The starting design was a 67-residue helical minibinder, modelled with its second, third and fourth helices against a largely loop-built surface of a YkgJ family cysteine cluster protein from unclassified Candidatus Omnitrophota. Every structure and binding outcome here was computed, not measured.

Target: MFADLPQLVPQKICLSCQGCGRFKDARSVWRPKVAPGELEDNEHKNDLTWALGADGYLKTIKVQDQNRCAFLNLETNKCGVYSGRPLECRLYPFLLTRSPSEKNGRVTVSVHLSCLYVQQSRYSAEFEKYTDALKAYLSGEERARFLRNNPVLAGDYSEYRDEIEELFTLEPA

Starting binder: MTKEELLEMATEVERLLAEGRIEEGRVLFEKLQAAGLEFLSHMNHEERHPFRELMRRMREILKFLSQ

The predicted pose of the binder on its target:
């Protein structure tokens, strides 16, 4: 459903960046949230549900003082299940949030301000063009229905306003 | 560049701005921003917050002074 979404951030930048997939603790709010069925790899028929925590987040592995995504390959800095990534990982540096003004309402698309690409390029023409395309992409009937059926994917980050910036709100299908 | 060196550079930007030397402060801020991104690239996202907040505040000050 989301396999054709192009990545905004050039892979070169992500491969040299130690930001993503690493968390201060095992219950970090920044761990990816996963909708039912997203961890199935139909091409390889693998069952990756062992990596899903009871709270609906991906499990982490503790390495010294940090927790990391179970699928992060520290040698290559790549996701070991890249073709089967859940939507939240495919959207990075964007994330789905609940609108602060609409308690039970629409999905808002926000951006992670800690992403190095975002810090450099937030107001670039490239970023704005991609954001417009993303809004149209997520507003497609099938994708909008998926988001509506999986409200867990839109997190409440009201206590983390300085970590994200709200970009646009998706209209109900 | 070390955390201490980045903080010293940030202090110098603030001093330049306080003295009314806005363009000198802007130039040094751009250097700080570039060096800061390299420093941040070695940190996870949660560890980046203090420096990001410092950079955000300085950017807002520079925007205000440029109006």
């Amino acid at each position: 459903m989301f396999a054709d979404l192009p990545q905004l951030v050039p892979q070169k930048i992500c491969l040299s960046c130690q930001g993503c997939g690493r968390f201060k603790d095992a219950r970090s709010v920044w761990r990816p949230k996963v909708a039912p069925g997203e961890l199935e790899d139909n091409e390889h028929k693998n069952d990756l549900t062992w990596a899903l925590g009871a709270d609906g987040y991906l499990k982490t592995i503790k390495v010294q003082d940090q927790n990391r995504c179970a699928f992060l390959n520290l040698e290559t800095n790549k996701c070991g299940v890249y073709s089967g990534r859940p939507l939240e990982c495919r959207l990075y540096p964007f994330l789905l949030t609940r609108s602060p003004s609409e308690k039970n309402g629409r999905v808002t698309v926000s951006v992670h301000l800690s992403c190095l690409y975002v810090q450099q390029s937030r107001y670039s023409a490239e970023f704005e063009k991609y954001t417009d395309a993303l809004k149209a992409y997520l507003s497609g009937e099938e994708r909008a229905r998926f988001l509506r059926n999986n409200p867990v994917l839109a997190g409440d980050y009201s206590e983390y306003r300085d970590e994200i910036e709200e970009l646009f709100t998706l209209e109900p299908a | 560049m070390t955390k201490e060196e980045l903080l010293e550079m940030a202090t110098e930007v603030e001093r330049l701005l306080a003295e009314g030397r806005i363009e000198e402060g802007r130039v040094l801020f751009e250097k700080l921003q570039a060096a800061g991104l390299e420093f941040l690239s070695h940190m996870n996202h949660e560890e980046r917050h203090p420096f990001r907040e410092l950079m955000r505040r300085m950017r807002e000050i520079l925007k205000f002074l440029s109006q």

On binder helix 2, Leu37 and Ser41 met the target's Gln119 and Gln18, respectively. Helix 3 set His45 beside the target's Cys20, Glu46 by Lys24, Arg48 along Leu116, and His49 against Asp162 and Glu163. Binder Arg52 reached that same acidic pair from helix 4. This was the initial working design, and all mutations below were in the binder.

Following the introduction of arginine in place of Asn44, the predicted complex was about equally stable. This loop residue had touched the target's Arg22, and the longer side chain also reached Phe23, Lys24 and Gln66. Placing a positive charge near two basic residues may have offset the added contact, and the mutation was not kept.

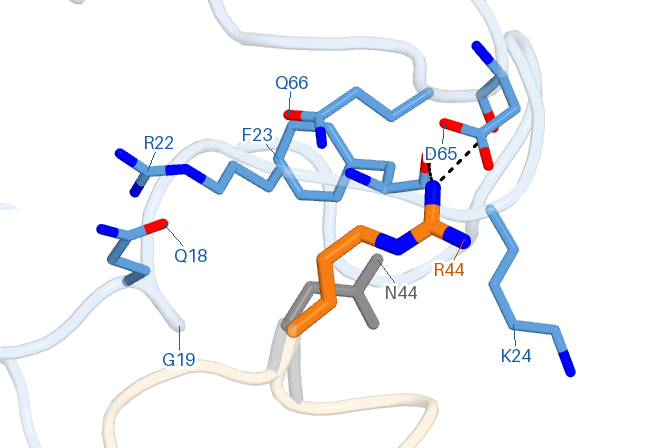
Arginine in place of Asn44 near target Arg22, Phe23, Lys24 and Gln66, with the old side chain gray, the new one orange and target residues blue. Dashes in these pictures mark polar contacts in a single prediction; the discussion ignores those that don't recur across predictions.

A mutant with leucine in place of His42, lysine in place of Glu46 and alanine in place of His49 was predicted to be very unfavorable for binding. It could not be placed reliably on the target. His42 had only grazed the surface, but Glu46 had hydrogen-bonded to target Ser28 and the Lys24 backbone, and His49 to the acidic pair, making those two the likelier losses.

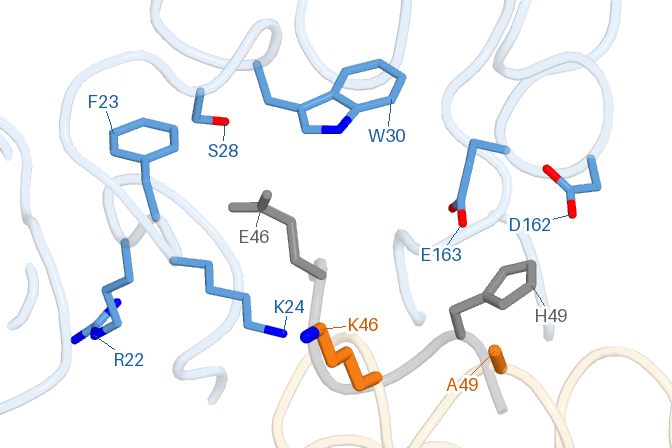
Lysine in place of Glu46 and alanine in place of His49, overlaid on the earlier pose near target Lys24, Ser28, Asp162 and Glu163.

Predicted binding with alanine in place of Arg52 worsened sharply. The arginine had formed a salt bridge with target Glu163 and hydrogen bonds to the backbones of Leu113 and Asp162. A methyl group could supply neither, and no dependable binding mode emerged.

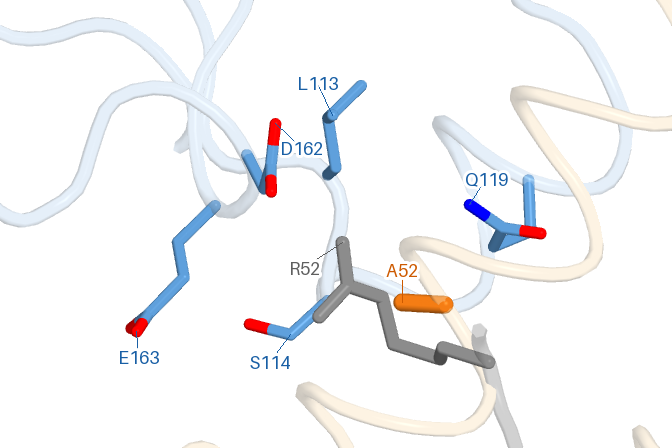
Alanine in place of Arg52, with target Leu113, Asp162 and Glu163.

The takeaway for lysine in place of Glu46 alone was that modelled binding deteriorated badly, leaving the binder's position uncertain. Glutamate had rested against target Lys24 and Trp30 while bonding to Ser28. Reversing its charge probably disrupted that bond and repelled Lys24.

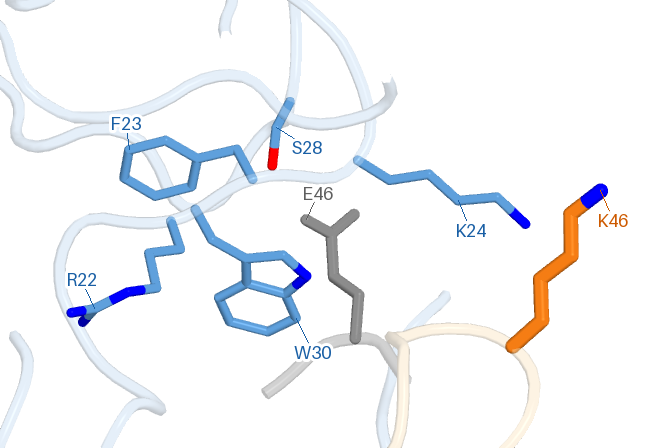
Lysine in place of Glu46, overlaid on the earlier pose beside target Lys24, Ser28 and Trp30.

With tyrosine in place of His42, tyrosine in place of Arg48 and leucine in place of Arg52, the computed complex was far less stable and had no well-defined arrangement. Both arginines had donated hydrogen bonds to the target backbone, Arg48 at Ser114 and Arg52 at Leu113 and Asp162. Their loss was a plausible cause, though the three effects could not be separated.

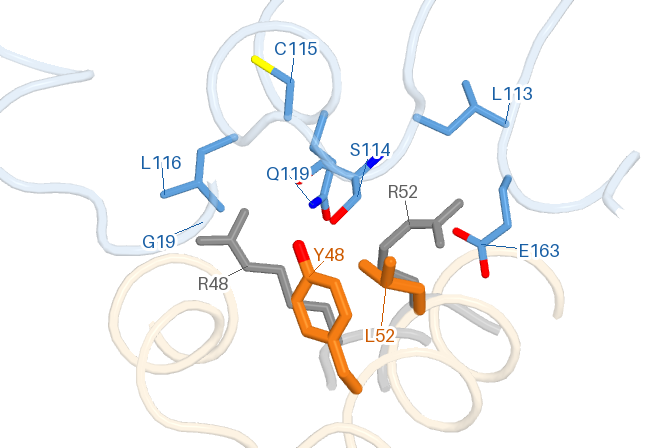
Tyrosine in place of Arg48 and leucine in place of Arg52, overlaid on the earlier pose near target Ser114, Leu116 and Glu163.

Proline in place of His45 was strongly unfavorable for predicted binding. Histidine had nestled against target Gly19 and Cys20, hydrogen-bonding to Tyr92, Ser114 and the Cys20 backbone. Proline lacked that reach and constrained the binder's backbone, either of which might explain why no convincing complex appeared.

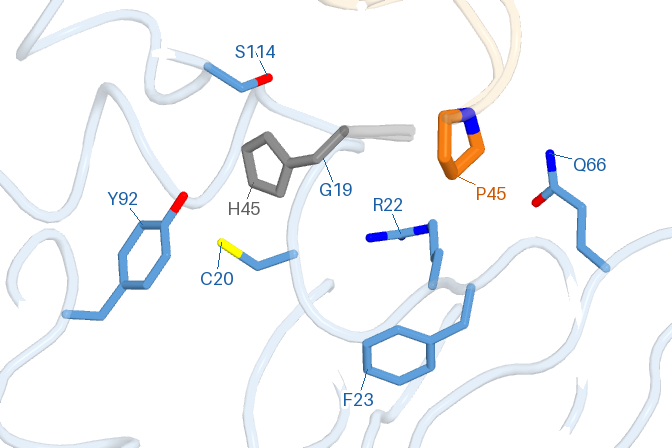
Proline in place of His45, overlaid on the earlier pose among target Gly19, Cys20, Tyr92 and Ser114.

Modelled binding with glutamine in place of Arg48 worsened greatly, and the docking became unreliable. Arginine had lain along target Leu116 and bonded to the Ser114 backbone. Glutamine can donate hydrogen bonds too, so the result suggested that length or charge also mattered.

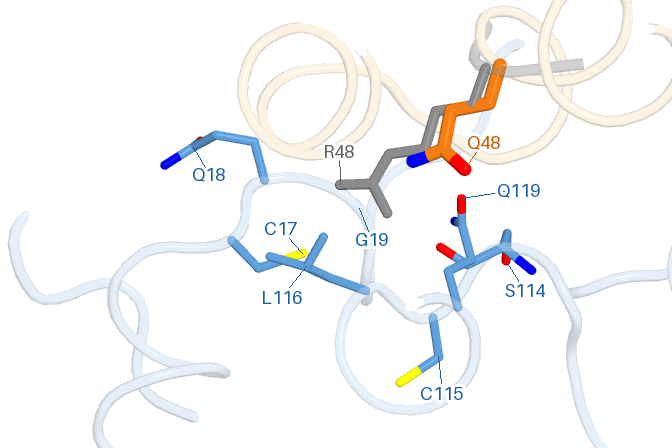
Glutamine in place of Arg48, with target Ser114, Cys115 and Leu116.

For phenylalanine in place of Leu37, tyrosine in place of Arg48 and alanine in place of Arg52, the upshot was a steep drop in predicted binding. Leu37 had leaned on target Gln119 and Gln120, but the mutant's contacts could not be trusted. Alanine at 52 had been very damaging alone, so this said little about phenylalanine at 37.

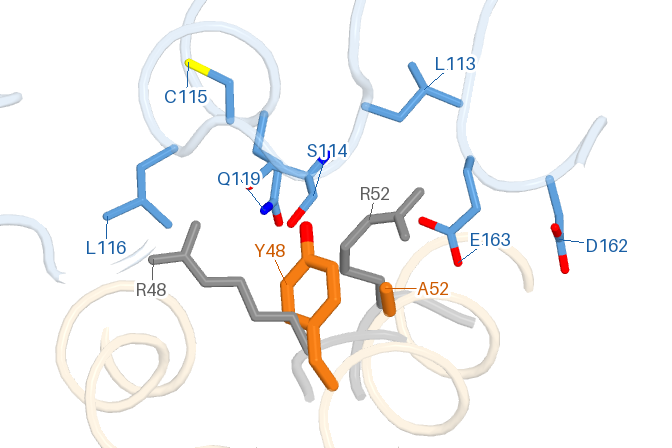
Alanine in place of Arg52 and tyrosine in place of Arg48, overlaid on the earlier pose near target Ser114, Leu116 and Glu163.

Following a switch to methionine in place of His49, the modelled complex was less stable, with no clear placement of the binder. Histidine had hydrogen-bonded to target Asp162 and Glu163. Methionine could not replace those bonds and, in this background, apparently found too little to compensate.

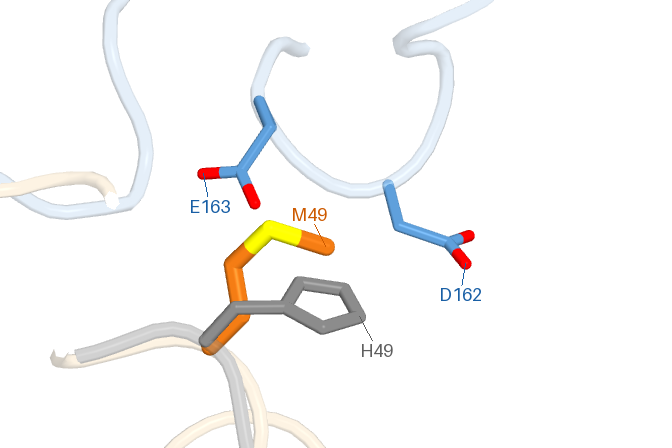
Methionine in place of His49, with target Asp162 and Glu163.

Phenylalanine in place of His45 was favorable for predicted binding. It gave up histidine's hydrogen bonds but stayed against target Gly19, Cys20 and Ser114, and added packing with Trp30, Tyr92 and His112. This ring-lined pocket seemed to value a larger nonpolar ring above those polar bonds. The mutant became the working design.

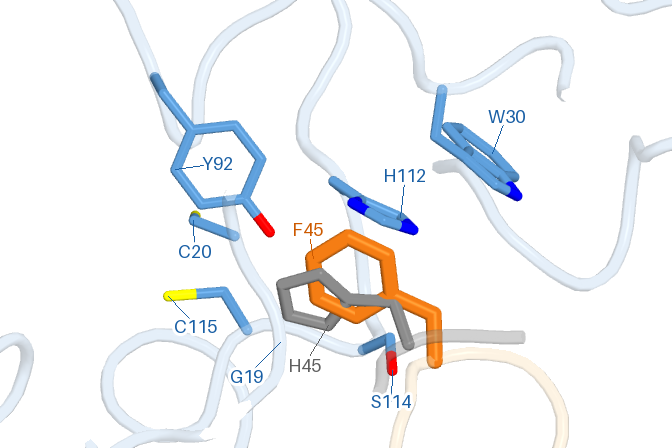
Phenylalanine in place of His45, among target Cys20, Trp30, Tyr92 and His112.

Computed binding with glutamine in place of Ser41, valine in place of Glu46 and phenylalanine in place of Arg48 worsened drastically. No trustworthy complex remained. Ser41 had bonded to target Gln18 backbone to backbone, which glutamine could in principle also do. Suspicion therefore fell more on losing the negative charge beside target Lys24 and the arginine's bond to Ser114.

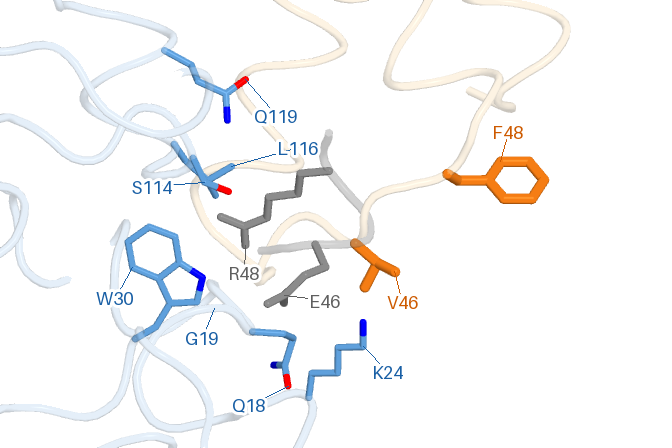
Phenylalanine in place of Arg48 and valine in place of Glu46, overlaid on the earlier pose near target Lys24, Ser114 and Leu116.

The takeaway for lysine in place of Glu46, now alongside Phe45, was that predicted binding again deteriorated severely. In the working design the glutamate simply rested against target Lys24, yet the mutant had no settled position. That pointed toward charge repulsion more than any particular hydrogen bond.

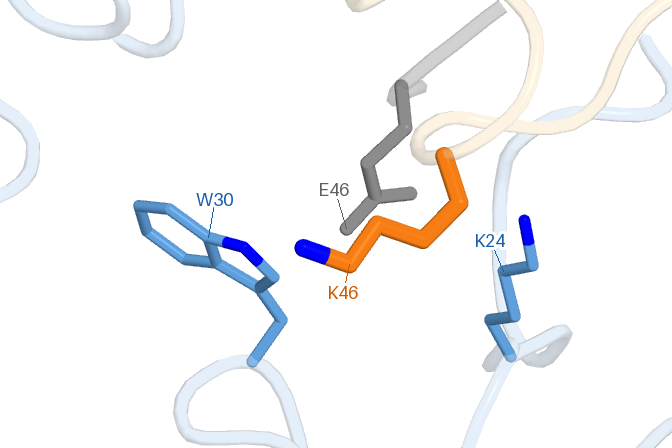
Lysine in place of Glu46, with target Lys24 and Trp30.

With alanine in place of Leu37, tryptophan in place of Phe45 and leucine in place of Arg52, the predicted complex was much less stable and its geometry uncertain. Alanine offered less surface to target Leu116, Gln119 and Gln120, and leucine could not form the salt bridge to Glu163. Tryptophan may have crowded the aromatic pocket, but it was not tested alone.

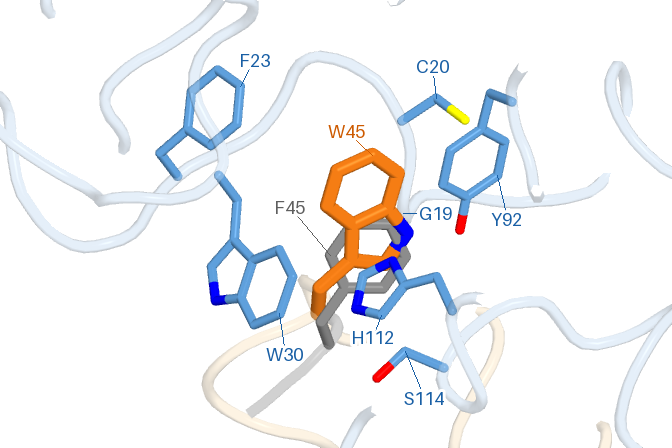
Tryptophan in place of Phe45, among target Phe23, Trp30, Tyr92 and His112.

Phenylalanine in place of Arg48, by itself, was highly unfavorable for modelled binding and gave no reliable fit. A ring might have covered target Leu116, but it could not donate arginine's hydrogen bond to the Ser114 backbone. Hydrophobic bulk was apparently not enough here.

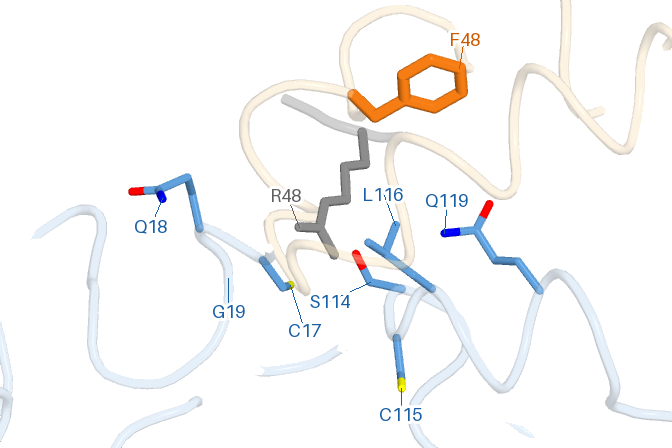
Phenylalanine in place of Arg48, overlaid on the earlier pose beside target Ser114 and Leu116.

Predicted binding with phenylalanine in place of His49, proline in place of Glu53 and glutamine in place of Arg59 improved greatly. Phe49 traded hydrogen bonds to the acidic pair for packing against target Trp30, Tyr160 and Glu163. Pro53 made no lasting contact but removed a negative charge near target Asp162. Gln59 bonded to the backbones of target Val118 and Gln119, whereas Arg59 had lacked a consistent partner. Any of these could have helped, and all three were carried into the working design.

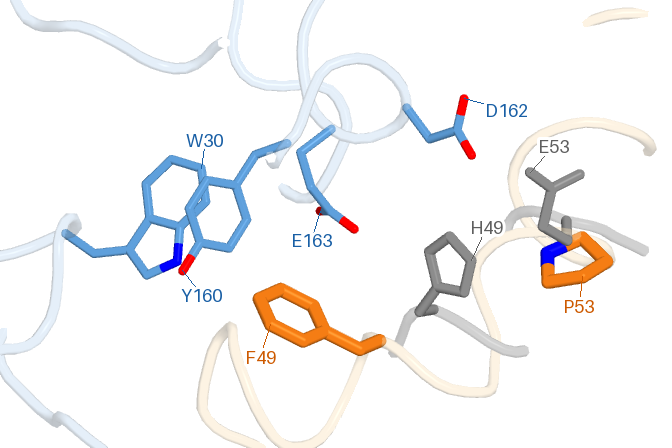
Phenylalanine in place of His49 and proline in place of Glu53, with target Trp30, Tyr160, Asp162 and Glu163.

For arginine in place of Met55, the upshot was that computed binding improved. Methionine, on helix 4, had touched only target Gln119. Arginine kept that contact, reached Leu113, bonded to the Asp162 backbone and formed a salt bridge with Glu163. Another positive charge seemed to suit this acidic patch, and Arg55 joined the working design.

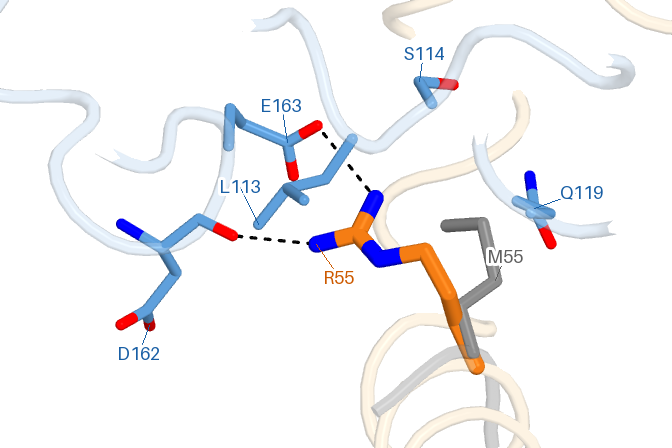
Arginine in place of Met55, with target Leu113, Gln119, Asp162 and Glu163.

Following a change to serine in place of Arg48, the modelled complex was less stable. The binder still docked, but serine only brushed target Ser114, losing arginine's hydrogen bonds there and its packing with Leu116. Serine was probably too short to span the gap, and Arg48 stayed.

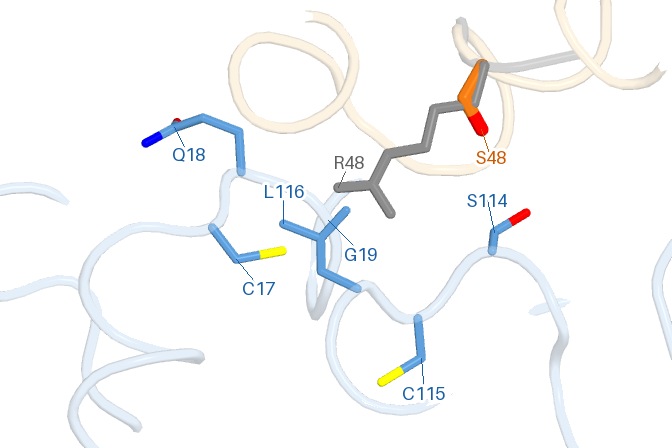
Serine in place of Arg48, with target Ser114, Cys115 and Leu116.

Tyrosine in place of Arg56 was roughly neutral for predicted binding. A salt bridge from helix 4 to target Asp162 gave way to packing against that residue and a hydrogen bond to its backbone. The exchange looked about even, and the working design was unchanged.

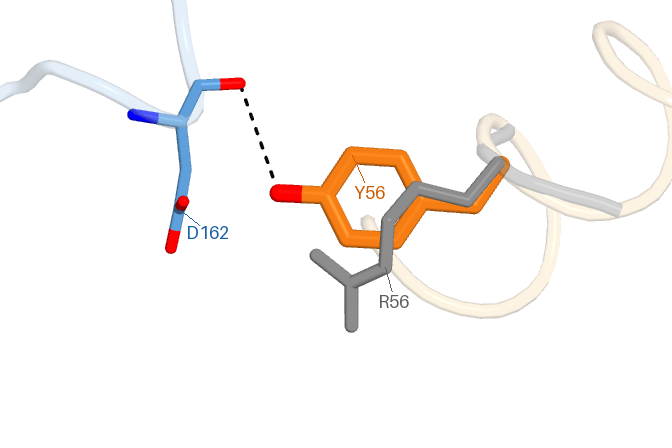
Tyrosine in place of Arg56, with target Asp162.

Modelled binding with methionine in place of Phe49 held about level, so Phe49 was retained. Methionine kept the contacts with target Tyr160 and Glu163 and also touched Trp30. The same residue had done worse than histidine in the starting design, so its value here seemed to depend on the surrounding mutations.

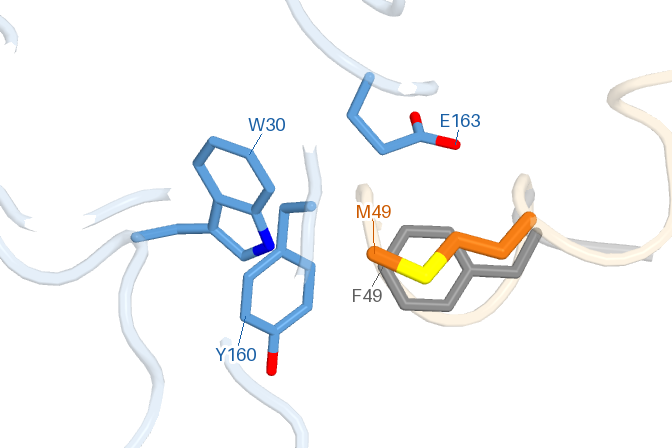
Methionine in place of Phe49, with target Trp30, Tyr160 and Glu163.

The best design overall carried Phe45, Phe49, Pro53, Arg55 and Gln59. It had a confidently modelled interface and was predicted to bind far better than the starting design.

Final binder: MTKEELLEMATEVERLLAEGRIEEGRVLFEKLQAAGLEFLSHMNFEERFPFRPLRRRMQEILKFLSQ

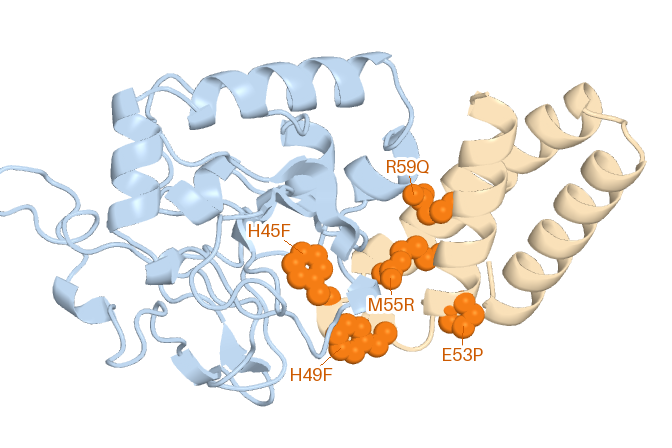
The whole final complex, with the target pale blue, the binder pale orange and side chains that differ from the start as orange spheres.

Taken together, the predictions favored a binder whose helix 3 combined nonpolar packing with well-placed charges. Position 45 did best with phenylalanine in the pocket lined by target Trp30, Tyr92 and His112. Position 46 favored glutamate beside target Lys24, and position 48 favored arginine reaching target Ser114 and Leu116. Once the other mutations were present, position 49 accepted either phenylalanine or methionine against target Tyr160.

On helix 4, the predictions favored arginines at 52 and 55 facing the target's Asp162 and Glu163, while 56 took arginine or tyrosine. Avoiding an acid at 53 fit that pattern, although Pro53 was only assessed together with Phe49 and Gln59, and Gln59's contacts did not persist in the final model. The changes they argued against most clearly were proline at 45, lysine at 46, alanine at 52, and shorter polar or aromatic substitutes for Arg48.